# Fitting a helical minibinder to a tRNA deaminase

How can a small protein cover greasy side chains while also satisfying the polar groups among them? This site on Paramecium tRNA(adenine(34)) deaminase poses that problem, mixing aliphatic and aromatic residues with charges and exposed backbone. All structures and binding effects here come from computation, not experiment.

Target sequence: MELQKEDILKYMKMALEQAELGRQNKEVPVGCVIVNRNDGKIVEKAYNNTNKSKNATQHCEIICINRMNRDLEDCILFVTCEPCIMCGQALNYVKIHSVYYGCNNSRFGGNGTVLSLNKYPSFGGHLEYDCMKILQDFYEEGNENIEEQFRHRKKQKQ

Starting binder, 68 residues: NKIEKEIEKIVEEFLEKHGLKKYKSEKVKEIVYAIALQLLLEQEIYGEEFTIEIILEQIESNIKIFLQ

In silico complex, binder last:
Amino acid sequence: MELQKEDILKYMKMALEQAELGRQNKEVPVGCVIVNRNDGKIVEKAYNNTNKSKNATQHCEIICINRMNRDLEDCILFVTCEPCIMCGQALNYVKIHSVYYGCNNSRFGGNGTVLSLNKYPSFGGHLEYDCMKILQDFYEEGNENIEEQFRHRKKQKQ
Amino acid sequence: NKIEKEIEKIVEEFLEKHGLKKYKSEKVKEIVYAIALQLLLEQEIYGEEFTIEIILEQIESNIKIFLQ
């Protein structure tokens, strides 16, 4: 199956819905879906779980990879924020076919911004404004309550 | 470049010091390196509450995903 622009936008909107669920659950709002490229079916979806789990490695990509528990050469990842260094290498490990992402990850981006360690095609900028805006809104809300959140801060931010 | 090589040296020394170079598979070595690099970068940004002991626990728990 070859992806059309409408398909990419559809899956990116679904990833953004996951990011919104993350925001509602007080997680950094990054979300993803994994699609089987042969039939277009969504086979996994997740949002970040670093705050609730108190584990900096619980990015939505890692959660999906763990649930799939197999190589993903027949799959495409759609994620709202550029995979970090850890996730970029994990995606190499599971042989993800390709990645579509929203906004750049300025702090930890592993698909071009900080390091280019991806061994798969990776394409950013999809729904970039919306993906960036949900993150900006999350951090602006957090700024008003930063003292309490700081005291519980053993988790990663993106 | 010089900065990238310094970072690589820091990560390699950390892995050796903490017994994280014991893996034989090149694929596992690469993911262990990337996890460690990511978490050490986060320690530089988020400070002393993200201790080495916490980092080691999180590295070990994450590695299990790729060893099952």

Each new design is made from, and compared with, the working design, the best one so far.

## The main binding face and its flanks

Is predicted binding preserved when binder isoleucine 31 is changed to leucine? Preserved and greatly improved. On the second helix, Leu31 keeps isoleucine's contacts with target Gln89 and Ala90 and adds Tyr93, while binder Phe66 gains target Ile65 and Val94. Branching farther from the backbone may let these nonpolar groups nest more closely. The swap enters the working design.

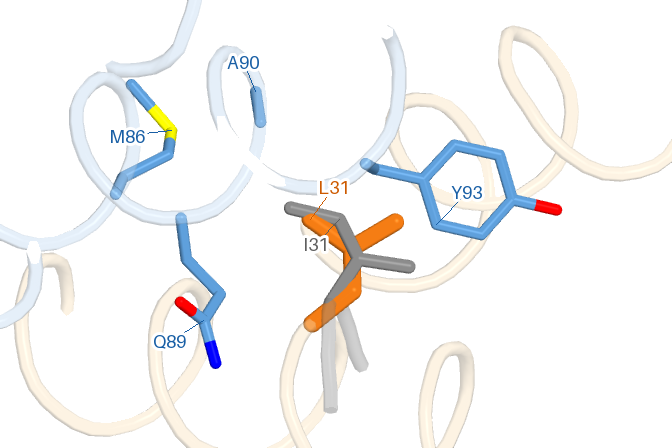
Binder isoleucine 31 (gray) to leucine (orange), with target Met86, Gln89, Ala90 and Tyr93 in blue. Throughout, dashed lines are the polar contacts of just the one model drawn; the text follows the consensus of the predictions, so the two can differ.

Suppose glutamate 49 to lysine is introduced into the binder: what happens? Predicted binding weakens sharply. Glu49, in a loop, only grazes target Phe150, yet with lysine the binder cannot be placed reliably. The reversed charge may be unwelcome near basic target residues, but the contacts alone do not explain the loss.

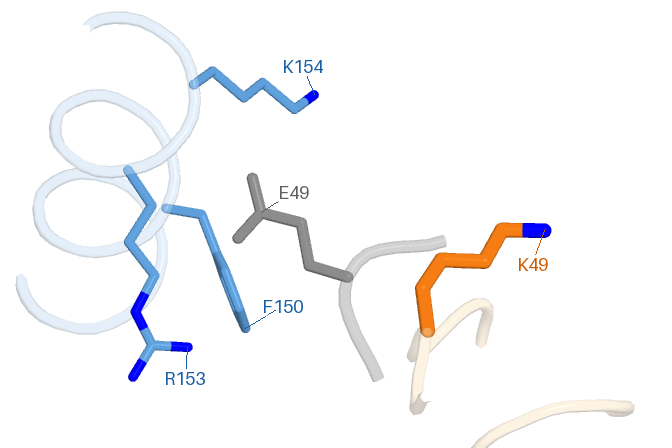
Binder glutamate 49 to lysine, overlaid on the earlier pose, near target Phe150, Arg153 and Lys154.

True or false: changing binder glutamine 38 to asparagine boosts affinity? False; predicted affinity falls steeply. Gln38, on the second helix, touches target Cys84, Met86 and Phe108 and hydrogen-bonds to the Ile85 backbone. Asparagine adds a bond to the target's Met86 backbone but loses Phe108, suggesting that reach matters more than the extra bond.

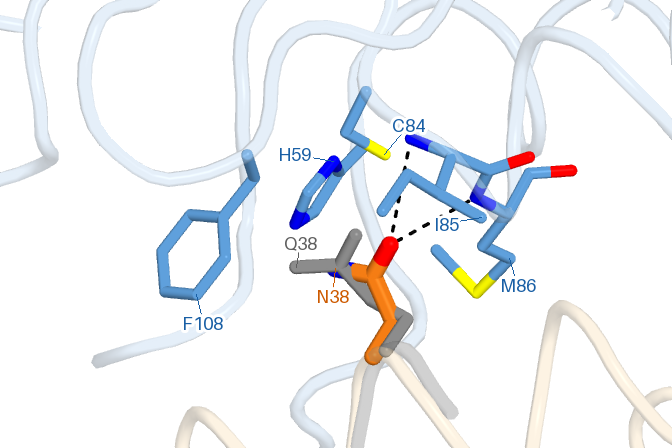
Binder glutamine 38 to asparagine, among target Cys84, Ile85, Met86 and Phe108.

Does binding survive two binder swaps, glutamate 30 to aspartate and leucine 31 to glutamate? No, it is predicted to be much reduced. Glu30 rests on target Gln89 and forms a salt bridge with Lys119, and Leu31 covers target Gln89, Ala90 and Tyr93; the new design has no dependable placement. A shortened acid or a buried charge could each be responsible.

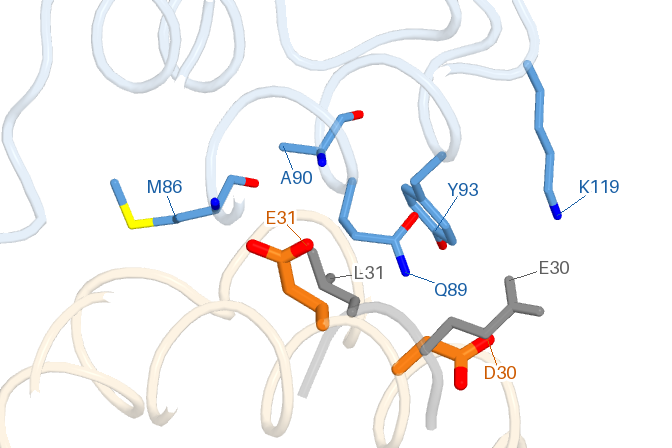
Binder glutamate 30 to aspartate and leucine 31 to glutamate, with target Gln89, Ala90, Tyr93 and Lys119.

What happens if binder glutamate 42 goes to alanine and phenylalanine 66 to tryptophan? Modelled binding becomes far weaker. Ala42 nearly gives up glutamate's contact with target Phe108. On the third helix, Trp66 keeps phenylalanine's packing partners but loses its backbone hydrogen bond to target Tyr93, which binder Leu31 also stops touching. The larger ring may disturb this cluster, though either swap could account for the drop.

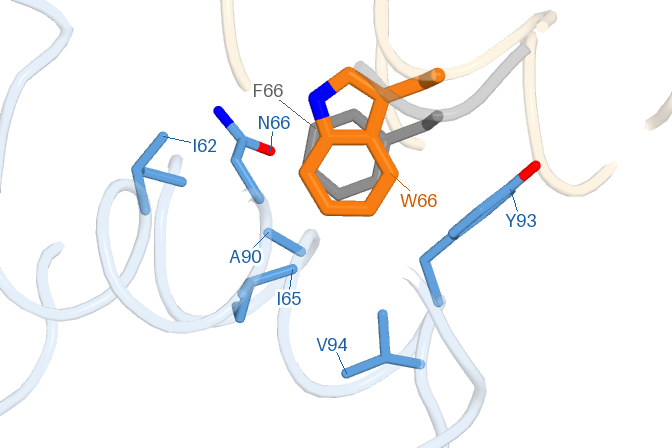
Binder phenylalanine 66 to tryptophan, against target Ile65, Ala90, Tyr93 and Val94.

True or false: the binder gains affinity from leucine 31 to histidine plus glutamine 38 to isoleucine? False; computed affinity drops heavily, and no convincing arrangement emerges. Histidine puts a polar ring where leucine meets target Ala90 and Tyr93, and isoleucine's side chain cannot hydrogen-bond to target Ile85. Both are plausible causes.

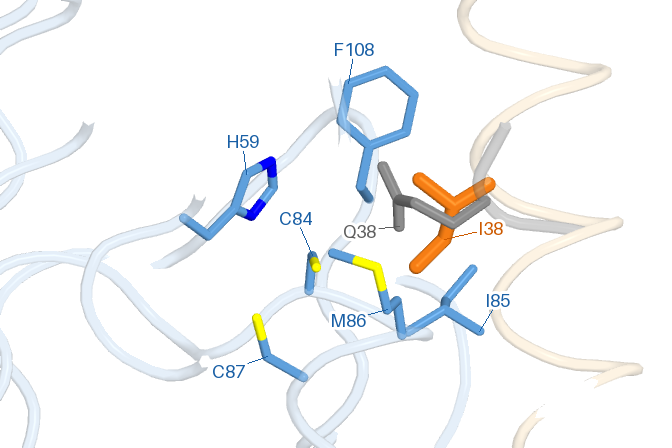
Binder glutamine 38 to isoleucine, overlaid on the earlier pose, with target Cys84, Ile85, Met86 and Phe108.

Is binding preserved with binder isoleucine 35 to valine and asparagine 62 to valine? Preserved, and predicted to improve greatly. Val35 still meets target Met86. On the third helix, Val62 stays against target Thr57 but gives up asparagine's hydrogen bond to it. Compact nonpolar groups may fit better and cost less to remove from water, although the swaps' shares cannot be separated. Both join Leu31 in the working design.

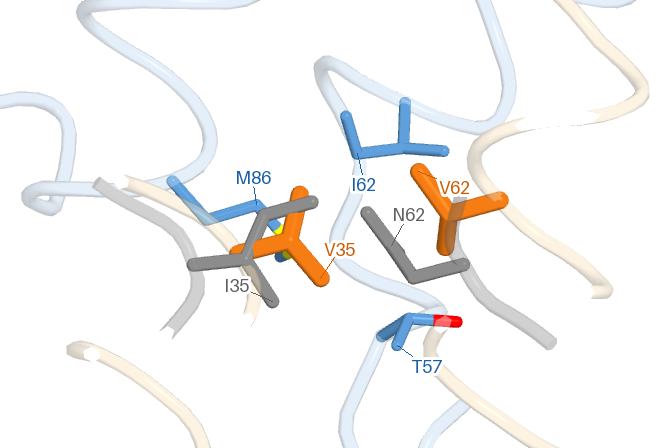
Binder isoleucine 35 to valine and asparagine 62 to valine, with target Thr57, Ile62 and Met86.

## Behind the binding face

Suppose binder lysine 5 is swapped to glutamate: how does binding respond? Little change is predicted. Neither side chain, on the first helix, makes lasting contact with the target, which probably explains the tolerance. Lys5 stays.

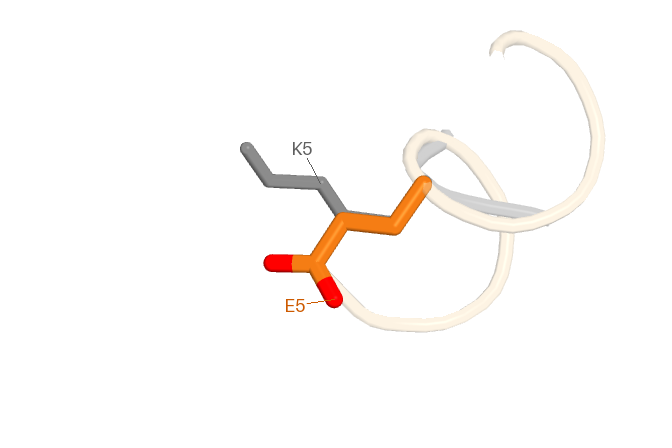
Binder lysine 5 to glutamate, with no target residue close enough to draw.

True or false: binder serine 25 to aspartate raises affinity? False; predicted affinity stays about level. This loop position has no steady target partner before or after, so the added charge likely faces water. Ser25 stays.

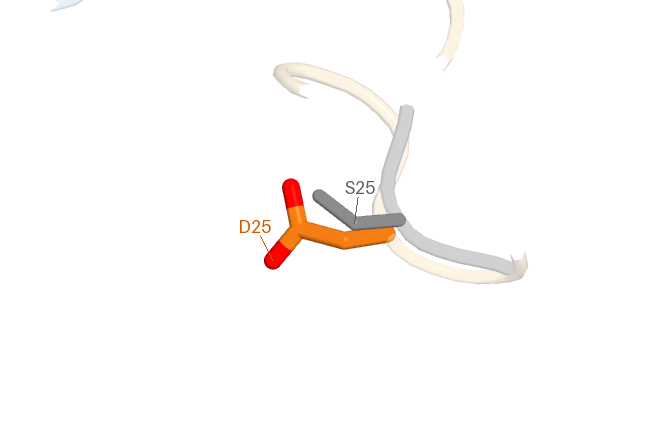
Binder serine 25 to aspartate, with no target residue in range.

## Around target Phe108 and Tyr93

Is binding maintained when binder isoleucine 45 goes to valine? Yes, predicted binding is essentially preserved. Ile45, late in the second helix, touches target Arg107 and Phe108; the shorter valine keeps only Phe108. The arginine contact therefore seems to contribute little. The working design retains Ile45.

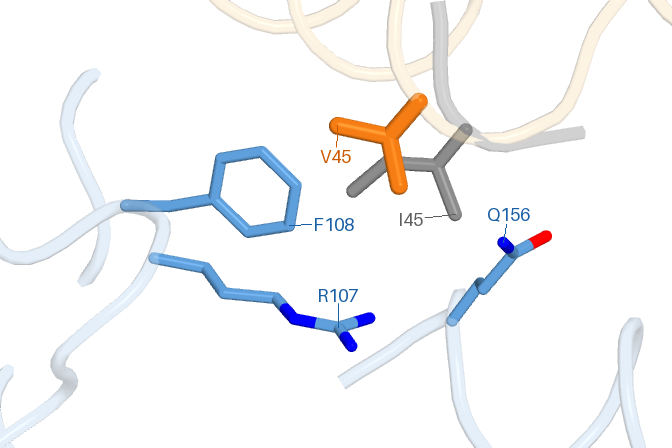
Binder isoleucine 45 to valine, beside target Arg107, Phe108 and Gln156.

Suppose binder leucine 41 is changed to tyrosine: what happens to binding? It is predicted to weaken. Leu41, on the second helix, lies against target Phe108; tyrosine keeps that contact and adds target Ile85. Its bulk or its hydroxyl may cost more than the added contact returns.

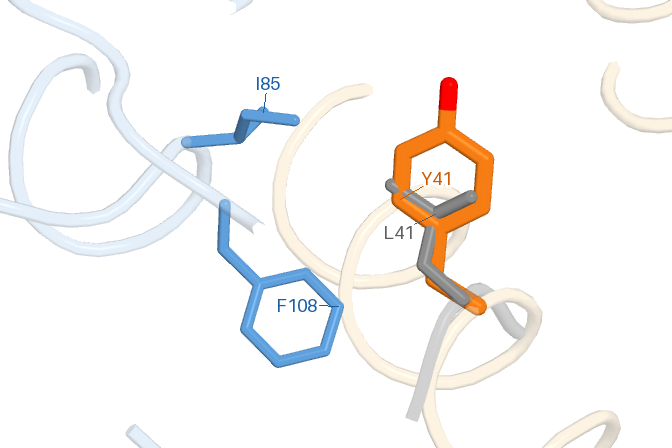
Binder leucine 41 to tyrosine, with target Ile85 and Phe108.

True or false: binder valine 28 to methionine boosts affinity? False; computed affinity hardly moves. Both side chains meet target Tyr93 from early in the second helix, and methionine's extra length finds no new partner, which may be why it offers no advantage. Val28 stays.

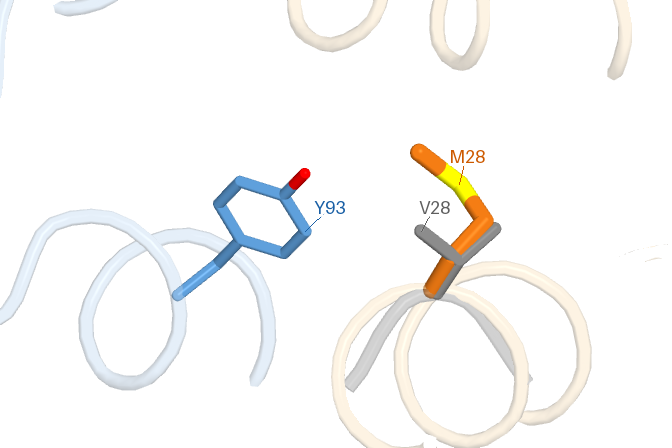
Binder valine 28 to methionine, next to target Tyr93.

Is binding preserved when binder leucine 41 to tyrosine is combined with isoleucine 45 to valine? No, modelled binding is reduced. Tyr41 again adds target Ile85 to its Phe108 contact, while Val45 only brushes target Arg107 and Phe108. Since valine alone is tolerated and tyrosine alone is unfavorable, the tyrosine is the likelier cause.

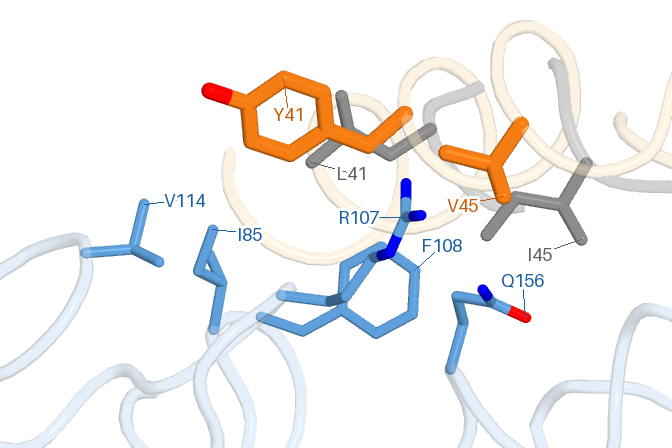
Binder leucine 41 to tyrosine and isoleucine 45 to valine, with target Ile85, Arg107 and Phe108.

What happens if the binder takes lysine 27 to glutamate along with leucine 41 to tyrosine? Predicted binding weakens greatly. Position 27, on the second helix, stays against target Tyr93, and Tyr41 touches target Ile85 and Phe108. Elsewhere, binder Ser61 gains a hydrogen bond to target Thr57, but binder Phe50 leaves target Ala56 and binder Gln58 loses its bond to the target's Lys54 backbone. The drop exceeds that from tyrosine alone, suggesting that the charge reversal adds its own cost.

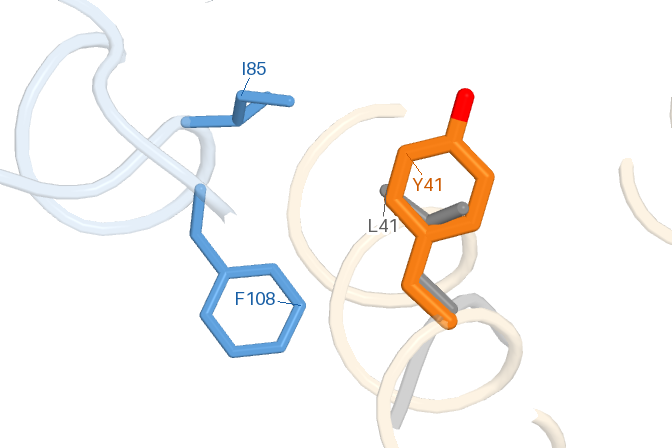
Binder leucine 41 to tyrosine in the two-swap design, beside target Ile85 and Phe108.

True or false: binder valine 28 to methionine plus leucine 67 to methionine raises affinity? False; expected affinity remains much the same. Met28 keeps valine's contact with target Tyr93. Near the binder's end, Leu67 only skims that ring and Met67 has no lasting partner, so there is probably little to lose. Neither swap is kept.

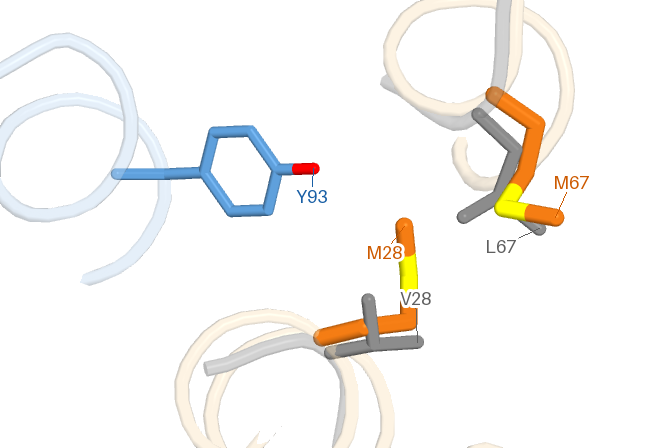
Binder valine 28 to methionine and leucine 67 to methionine, around target Tyr93.

Is binding preserved with binder lysine 27 to glutamate on its own? No, it is predicted to decline. Glu27 still touches target Tyr93, but binder Phe66 loses its backbone hydrogen bond to that residue. Binder Ser61 again bonds to target Thr57, while the Phe50 contact with target Ala56 and the Gln58 bond to target Lys54 disappear. These distant changes accompany both Glu27 designs, hinting that the reversed charge shifts how the whole binder sits.

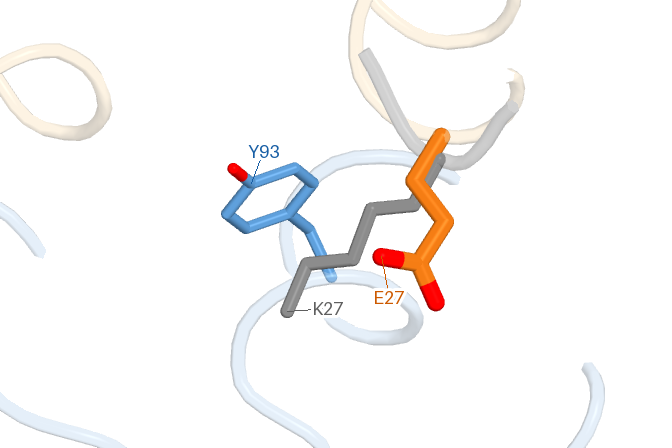
Binder lysine 27 to glutamate, against target Tyr93.

## The binder's first helix

Suppose lysine 9 to arginine is introduced into the binder: what follows? Predicted binding changes very little. The swap conserves the positive charge, and neither residue holds a contact with the target, so the interface is probably undisturbed. Lys9 stays.

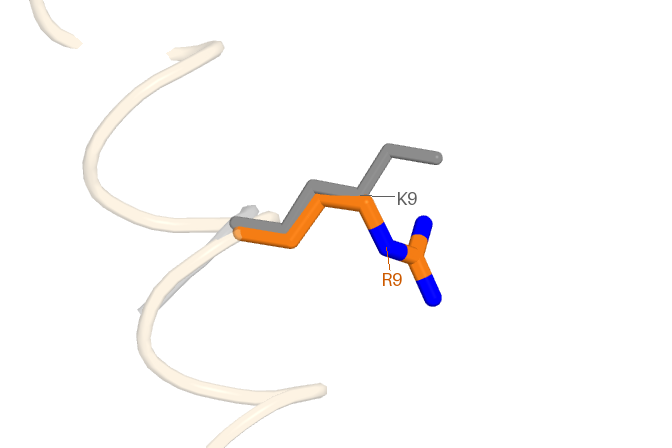
Binder lysine 9 to arginine, with no target residue near enough to show.

True or false: binder isoleucine 3 to leucine plus isoleucine 45 to valine boosts affinity? False; modelled affinity stays roughly level. Position 3 has no regular target partner with either side chain. On the second helix, Val45 keeps target Phe108 and drops Arg107, again suggesting that the arginine contact is dispensable. Neither swap is carried forward.

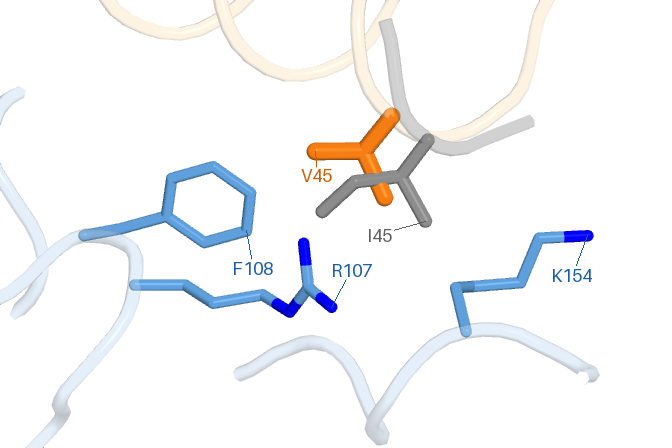
Binder isoleucine 45 to valine, near target Arg107, Phe108 and Lys154.

## The whole interface

The best design overall carries isoleucine 31 to leucine, isoleucine 35 to valine and asparagine 62 to valine. It is predicted to bind far better than the starting binder, and its interface is modelled with confidence.

Final sequence: NKIEKEIEKIVEEFLEKHGLKKYKSEKVKELVYAVALQLLLEQEIYGEEFTIEIILEQIESVIKIFLQ

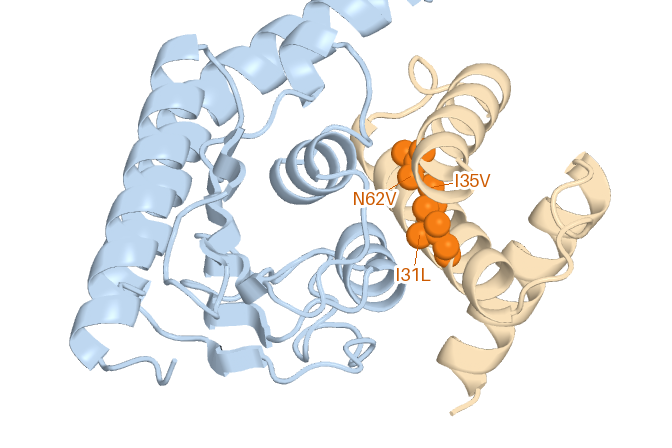
The final complex, with the target in pale blue, the binder in pale orange and binder Leu31, Val35 and Val62 as orange spheres.

What does this target want from a binder? The predictions favor nonpolar side chains of closely matched shape on the second and third helices. Leucine at 31 and phenylalanine at 66 together cover target Ala90 and Tyr93. Valines at 35 and 62, favored as a pair, meet target Met86 and Thr57. Beside target Phe108, leucine suits position 41, while 45 accepts isoleucine or valine.

Among the polar positions, the predictions favor glutamine at 38, long enough to reach target Phe108 while bonding to the Ile85 backbone. They also favor keeping the binder's charges at Lys27 and Glu49, and probably Glu30, which pairs with target Lys119 but is never changed alone.

The changes to avoid, on these predictions, are charge reversal at 27 or 49, a shorter amide at 38 and tyrosine at 41. Polar residues at 31, isoleucine at 38, alanine at 42 and tryptophan at 66 are also suspect, though each appears only alongside another swap. An extra contact or hydrogen bond does not by itself improve predicted binding, and swaps at positions with no target partner make little difference.